# Tuning a minibinder against anti-silencing function protein 1

The target is anti-silencing function protein 1, a eukaryotic histone chaperone. The site runs along an exposed strand edge and onto the neighbouring sheet, where a hydrophobic patch is bordered by acidic residues.

Target sequence: MSIVHLQNVEIINSKARFSDPYIFKVTFECIQPLDDDIEWKLIYVGSAESEEYDQELDSCMVGPVPVGVNSFEFEAEAPSPEKIPASDLLGVTVILLTAAYRDAEFIRVGYYVNNAYESEEMRENPPEEVQLDKQAACDAL

Starting binder, 66 residues: GVYTTLYKVIAKNAEEMEKEFEKAKKWFKEKNGEVDEEMEEIILLLMKRIFKGGVFSKSFIKKYFQ

Structure prediction before any mutation:
């Protein structure tokens, strides 16, 4: 869509715990007024192999859209790990930022995501079951 | 815990796509210490989700997507 130009996407917390919310500030320019809303979506790809594991983390209807520069923020909850195959919880995936007007997608921006244990010990000797938010090993008896 | 880090992917044509693939491999090597053949395949699948096939060159498709 030549009427709407994405100018910037700022990620407020680009390194965070898996369970932390995603905060994206989107800035776009509109050169002609639009009568309908723009639907913005933030989508976490649960597995690279199948769209069935996509999770829509947030959506935002922005409108009516005046001429000029517009900004808004997503503050979206983290993806639900129980809906992700265990083999895909850690490692590489993407988050998609999309925009649609009258149900036609015209913006698609991707962000590679890396999910890994912060501790080198856990990365080298991972537990059999993924432990997303384990804070300390001091609870061992 | 498990930490999430993000990298913005930008490509508007076939030449930029090959650059983005090499940048992505470099970024993931920095985060994980290695990028093996399995991880390369995952990165390529994710690029297909980002770009919907519109910017891949014929030679890139033949080389990586068979």
């Amino acid at each position: 869509m030549s009427i709407v130009h994405l100018q910037n996407v700022e990620i407020i917390n680009s390194k965070a715990r898996f369970s932390d919310p995603y905060i994206f500030k989107v800035t776009f320019e509109c050169i002609q007024p639009l009568d309908d809303d723009i639907e913005w979506k933030l989508i976490y790809v649960g597995s690279a192999e199948s769209e069935e594991y996509d999770q829509e983390l947030d959506s935002c209807m922005v409108g009516p859209v005046p001429v000029g520069v517009n900004s808004f923020e997503f503050e979206a909850e983290a993806p639900s790990p129980e809906k992700i195959p265990a083999s895909d919880l850690l490692g590489v995936t993407v988050i998609l930022l999309t925009a649609a007007y009258r149900d036609a997608e015209f913006i698609r921006v991707g962000y590679y995501v890396n999910n890994a244990y912060e501790s080198e010990e856990m990365r080298e000797n991972p537990p059999e079951e993924v432990q997303l938010d384990k804070q300390a090993a001091c609870d061992a008896l | 815990g498990v930490y999430t880090t993000l990298y913005k992917v930008i490509a508007k044509n076939a030449e930029e796509m090959e650059k983005e693939f090499e940048k992505a491999k470099k970024w993931f090597k920095e985060k994980n210490g290695e990028v093996d053949e399995e991880m390369e395949e995952i990165i390529l699948l994710l690029m297909k989700r980002i770009f919907k096939g519109g910017v891949f060159s014929k030679s890139f498709i033949k080389k990586y997507f068979q």

The binder's first strand pairs with the target strand spanning G110 to A116, while its first and second helices cover target V92, V94 and Y112. All structures and binding outcomes here come from computation, not measurement. Each round makes one or more swaps in the parent sequence, the best design up to that point.

## Round 1: K8P

Q: How would you characterise the outcome of K8P?

A: Predicted binding is essentially unchanged, and the parent stays. In the binder's strand, K8 rests against target V109 and Y111. Proline keeps only Y111, suggesting that the V109 contact adds little.

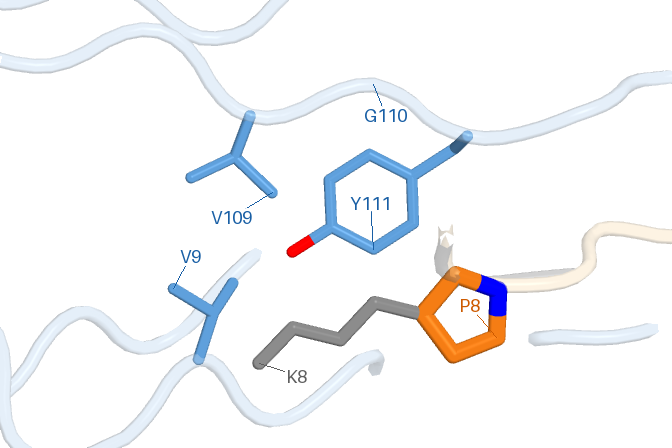
K8P beside target V9, V109, G110 and Y111, with the old side chain gray, the new one orange and target residues blue. These views use one predicted model apiece and draw its polar contacts as dashes; the description keeps to bonds found in a majority of the models.

## Round 2: T5D/W27F

Q: Should T5D/W27F be considered a downgrade from the parent sequence?

A: No, it is a predicted upgrade, and both swaps carry forward. Strand residue T5 touches target K15 and pairs with the N114 backbone, whereas D5 has no stable contact here. In the first helix, the smaller ring of F27 keeps target Y112 but leaves N114. Binder F28 gains target V113, and binder I43 loses Y112. Neither swap can be credited alone.

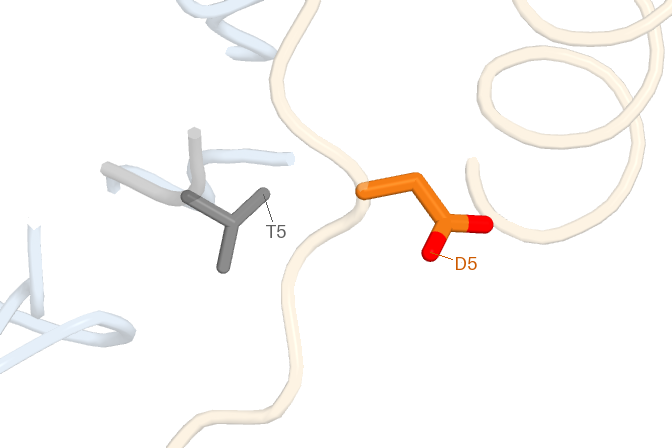
T5D, with the old binder overlaid on the new pose and no target residue near enough to draw.

## Round 3: F27S/R49Y

Q: Does F27S/R49Y cost us anything in binding?

A: Yes, predicted binding drops sharply, so the parent stays. Binder F27 lies against target Y112, and R49, in the second helix, forms salt bridges with target E51 and D54. The variant cannot be placed reliably. Losing the ring at 27, the charge at 49 or both could be responsible.

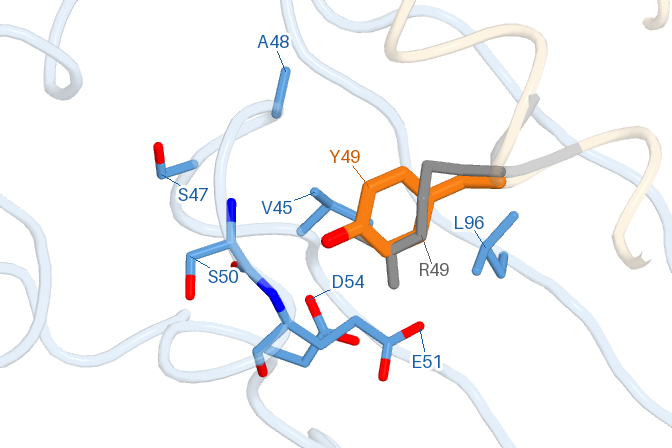
R49Y amid target residues including V45, A48, E51 and D54.

## Round 4: F27L

Q: If we make F27L, do we lose affinity?

A: Yes, predicted affinity falls, and F27 stays. Leucine only grazes target Y112, where phenylalanine sits snugly. Binder F28 also loses target V113, and binder I42 loses target V92, so the ring may help seat both helices.

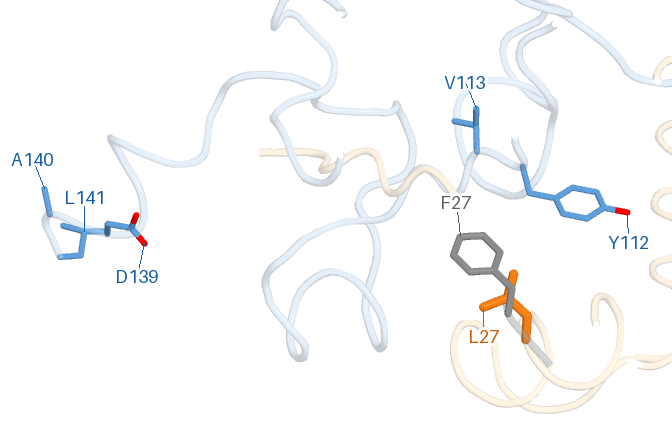
F27L with nearby target residues, including Y112 and V113.

## Round 5: V9Q

Q: What is the binding outcome of V9Q?

A: Modelled binding is impaired, and the swap is dropped. Binder V9, in the loop after the strand, brushes target V109. Glutamine finds no lasting partner, the binder shifts, and its Y7 stops packing against target Y112. A compact nonpolar residue probably fits this junction better than a long polar one.

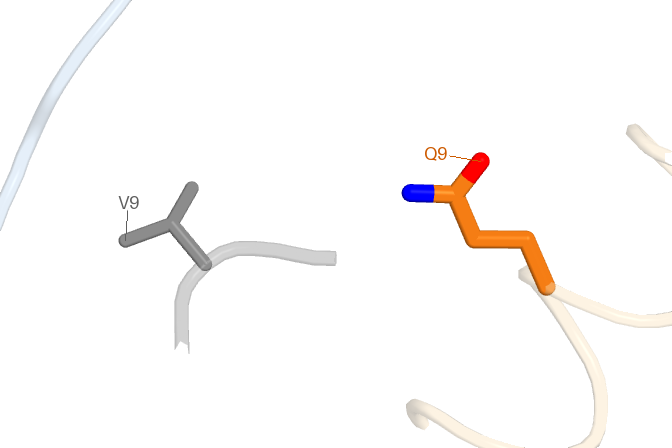
V9Q, with the old binder overlaid on the new pose and no target residue within drawing range.

## Round 6: K48P

Q: Is K48P a step down from the parent sequence?

A: No, it is a predicted step up and becomes the parent. Neither lysine nor proline at this second-helix position holds on to the target. Elsewhere, binder I43 gains packing and a backbone hydrogen bond with target Y112, while binder F27 leaves that ring. Proline often bends helices and may reposition this one, though that is an inference.

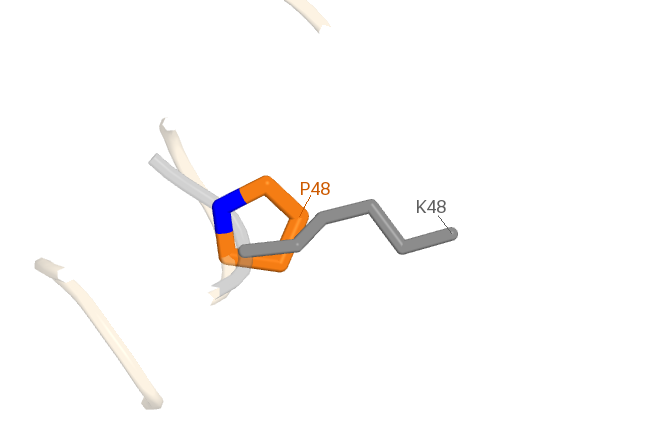
K48P, with no target residue close enough to show.

## Round 7: Y3R

Q: Does Y3R carry a cost in binding?

A: No, it gains predicted binding and is kept. Strand residue Y3 lies against target K15, A16, R17 and E118 and hydrogen-bonds to R17. Arginine retains just the E118 contact and the backbone pairing with target A116. Binder D5, L6 and K8 also shed contacts, so the contacts do not explain the gain.

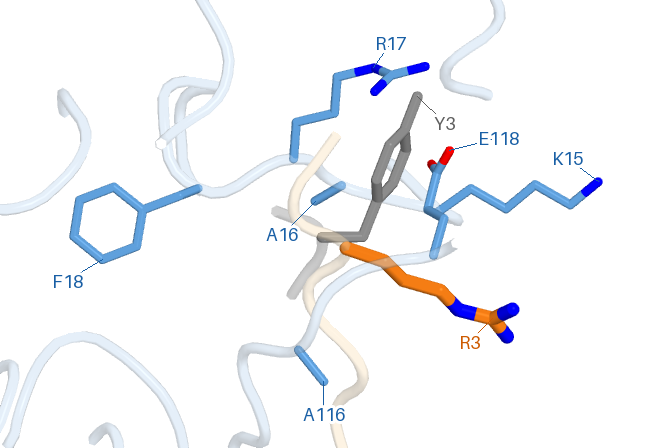
Y3R beside target K15, A16, R17, F18, A116 and E118.

## Round 8: M47F

Q: Do we give up affinity with M47F?

A: Yes, computed affinity falls, and M47 stays. Both side chains merely skim target Y112 from the second helix. Binder K8 gains target V109 but loses its hydrogen bond to the backbone of target V9. The rigid ring may fit the binder less well, but the cause is unclear.

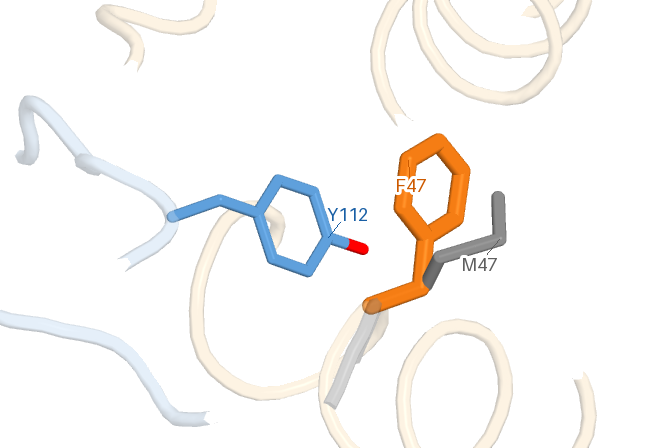
M47F next to target Y112.

## Round 9: Y7L

Q: How does binding respond to Y7L?

A: It is predicted to be severely impaired, so Y7 stays. Both strand residues pair with the backbone of target Y112 and pack against that residue. Binder I43 loses target V92, while binder K8 gains target V109. These modest changes hardly explain so large a loss; perhaps the tyrosine ring supports the surrounding fold.

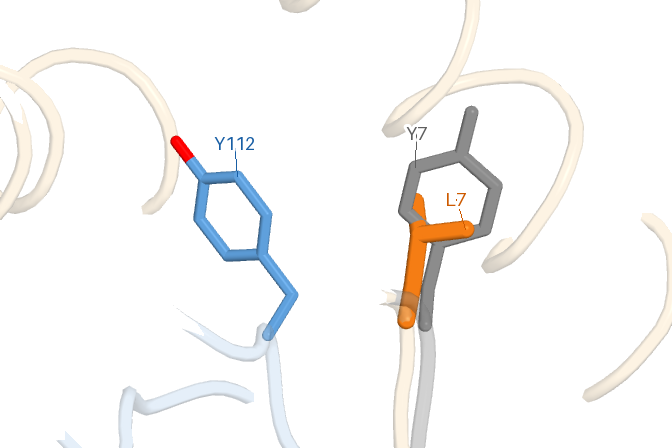
Y7L next to target Y112.

## Round 10: I42K

Q: Would I42K count as a downgrade?

A: No, it is a computed upgrade and joins the parent sequence. In the second helix, I42 touches target V92. Lysine preserves that contact, adds target A48 and forms a salt bridge with target D88, although binder L45 loses A48. Lysine plausibly suits this border because its carbon chain covers nonpolar surface while its charged tip reaches the acid.

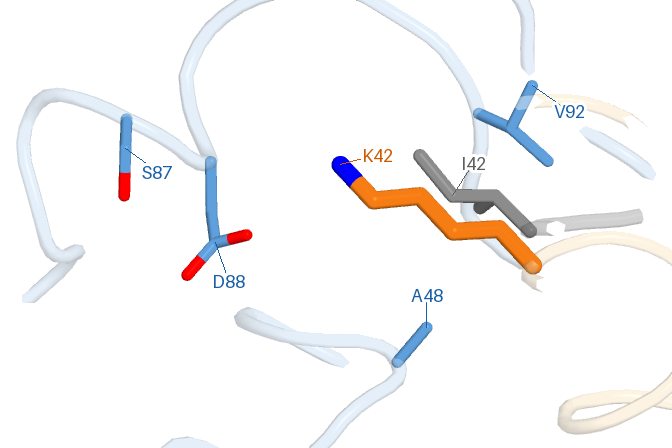
I42K with target A48, S87, D88 and V92.

## Round 11: R3F/R49W

Q: Do we pay for R3F/R49W in binding?

A: Yes, much predicted binding is lost, and neither swap is kept. Binder F3 adds packing against target A16 and R17. Binder W49 lies against target V45, A48 and E51, but lacks arginine's salt bridges to E51 and D54. Binder F27, F28 and K42 also lose contacts. The missing bridges are a likely cause, though the paired swaps prevent a firm assignment.

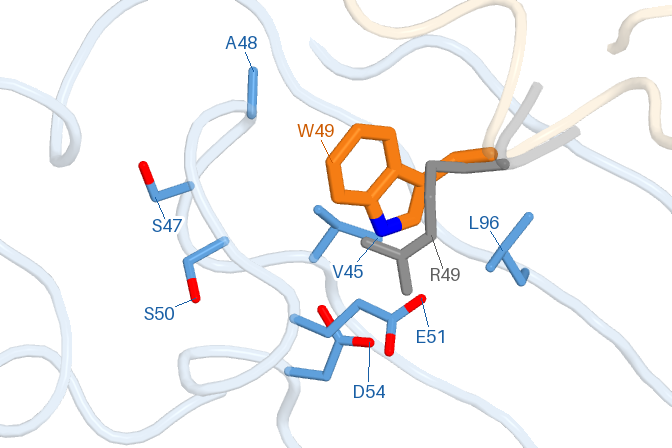
R49W amid target residues including V45, A48, E51 and D54.

## Round 12: K52P

Q: If we make K52P, does affinity drop?

A: No, predicted affinity is about the same, and the parent stays. Binder loop residue K52 leans on target R108, bringing positive charges together. Proline keeps the contact without the charge, but binder R49 now sits near R108 and loses its bridge to target E51. These effects may cancel.

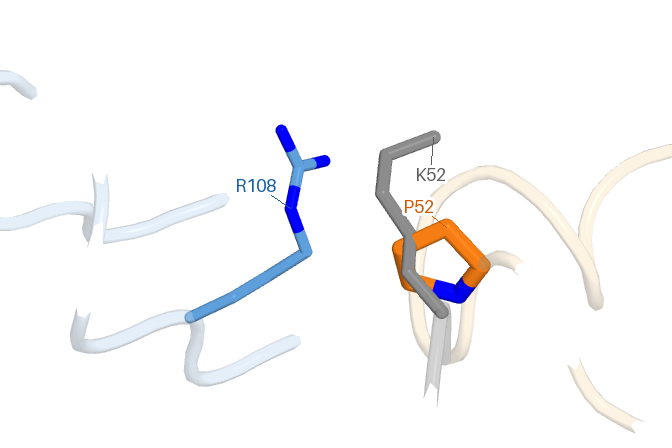
K52P next to target R108.

## Round 13: I43E

Q: How would you describe the effect of I43E?

A: Modelled binding is greatly impaired, and I43 stays. From the second helix, isoleucine covers target V92 and Y112, while glutamate makes no persistent contact. Binder K42 loses its bridge to target D88, and binder N32 its hydrogen bond to target N114. New contacts elsewhere do not appear to compensate, probably because charge is costly to bury on this hydrophobic patch.

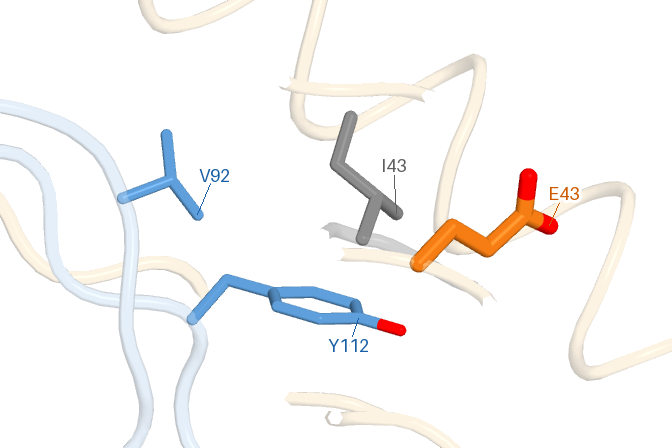
I43E with target V92 and Y112.

## Round 14: L6V

Q: Should we regard L6V as a downgrade?

A: No, it is predicted to be essentially a lateral move, and the parent stays. Strand residue L6 nestles among target I11, Y22, Y111 and V113. The shorter valine reaches only I11 and Y111, which suggests that partly filling this hydrophobic pocket is enough.

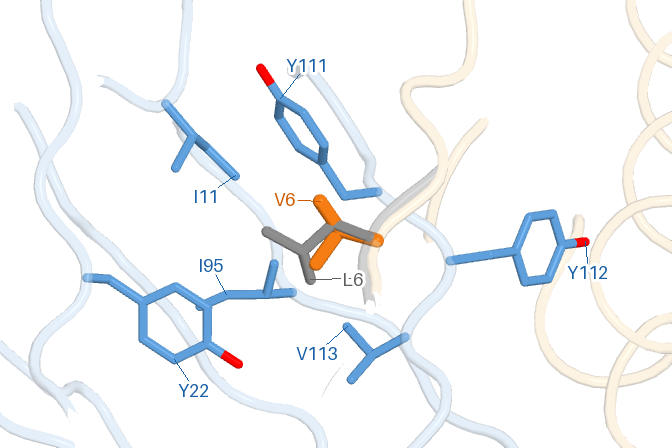
L6V among target residues including I11, Y22, Y111 and V113.

## Round 15: K8P

Q: Does K8P cost anything in the present parent sequence?

A: No, computed binding holds, and the parent again stays. Proline keeps target Y111 but cannot make lysine's hydrogen bond to the backbone of target V9. Binder L6 also loses Y111. Both interactions seem dispensable here.

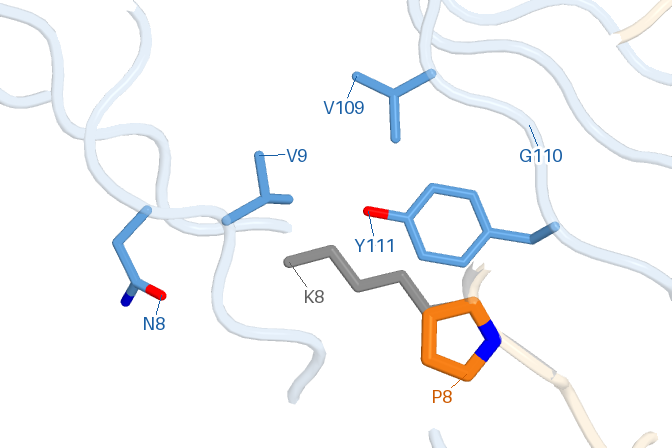
K8P beside target N8, V9, V109, G110 and Y111.

## Round 16: I50Q

Q: Is affinity lost if we make I50Q?

A: Yes, predicted affinity falls steeply, and I50 stays. Both residues reach from the second helix to target V94, G110 and Y112, and glutamine even adds a hydrogen bond to Y112. However, binder I43 loses target V92, and binder K52 leaves target R108. The new bond probably cannot repay the cost of burying a polar amide.

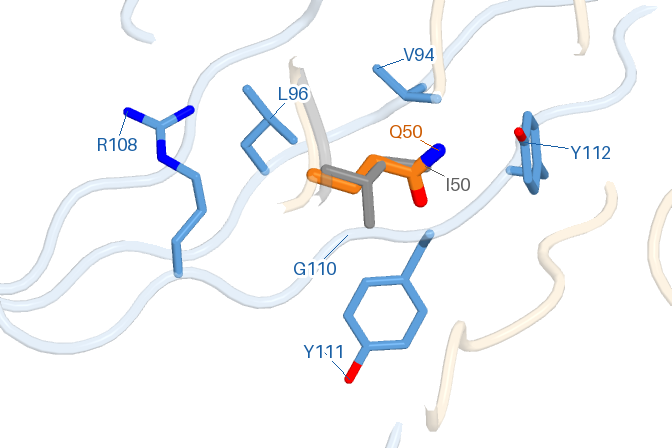
I50Q among target residues including V94, R108, G110 and Y112.

## The resulting design

The best design carries Y3R/T5D/W27F/I42K/K48P. It is predicted to bind far better than the start, with a confidently modelled interface.

Final sequence: GVRTDLYKVIAKNAEEMEKEFEKAKKFFKEKNGEVDEEMEEKILLLMPRIFKGGVFSKSFIKKYFQ

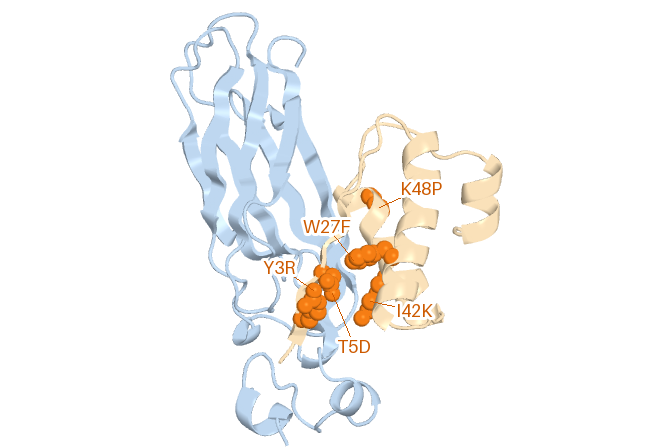
The final complex, with the target pale blue, the binder pale orange and side chains that differ from the start as orange spheres.

## What this target wants

The predictions favor a binder strand that pairs with the target backbone from G110 to A116. Along it, they prefer tyrosine to leucine at binder position 7 and valine to glutamine at 9. Position 6 accepts leucine or valine, and 8 accepts lysine or proline.

Over target V92, V94 and Y112, they favor hydrophobic side chains, especially binder I43 and I50, where glutamate and glutamine respectively are heavily penalised. Binder F28 and L46 also cover this patch but are untested. Phenylalanine fares better than leucine at binder position 27, yet worse than methionine at 47.

At the acidic rim, the predictions favor long, positive side chains: binder K42 for target D88 and, less certainly, binder R49 for target E51 and D54. Aromatic residues at 49 look risky, though each is tried only alongside another swap. Binder R3 and P48 are also favored, for reasons their own contacts do not reveal.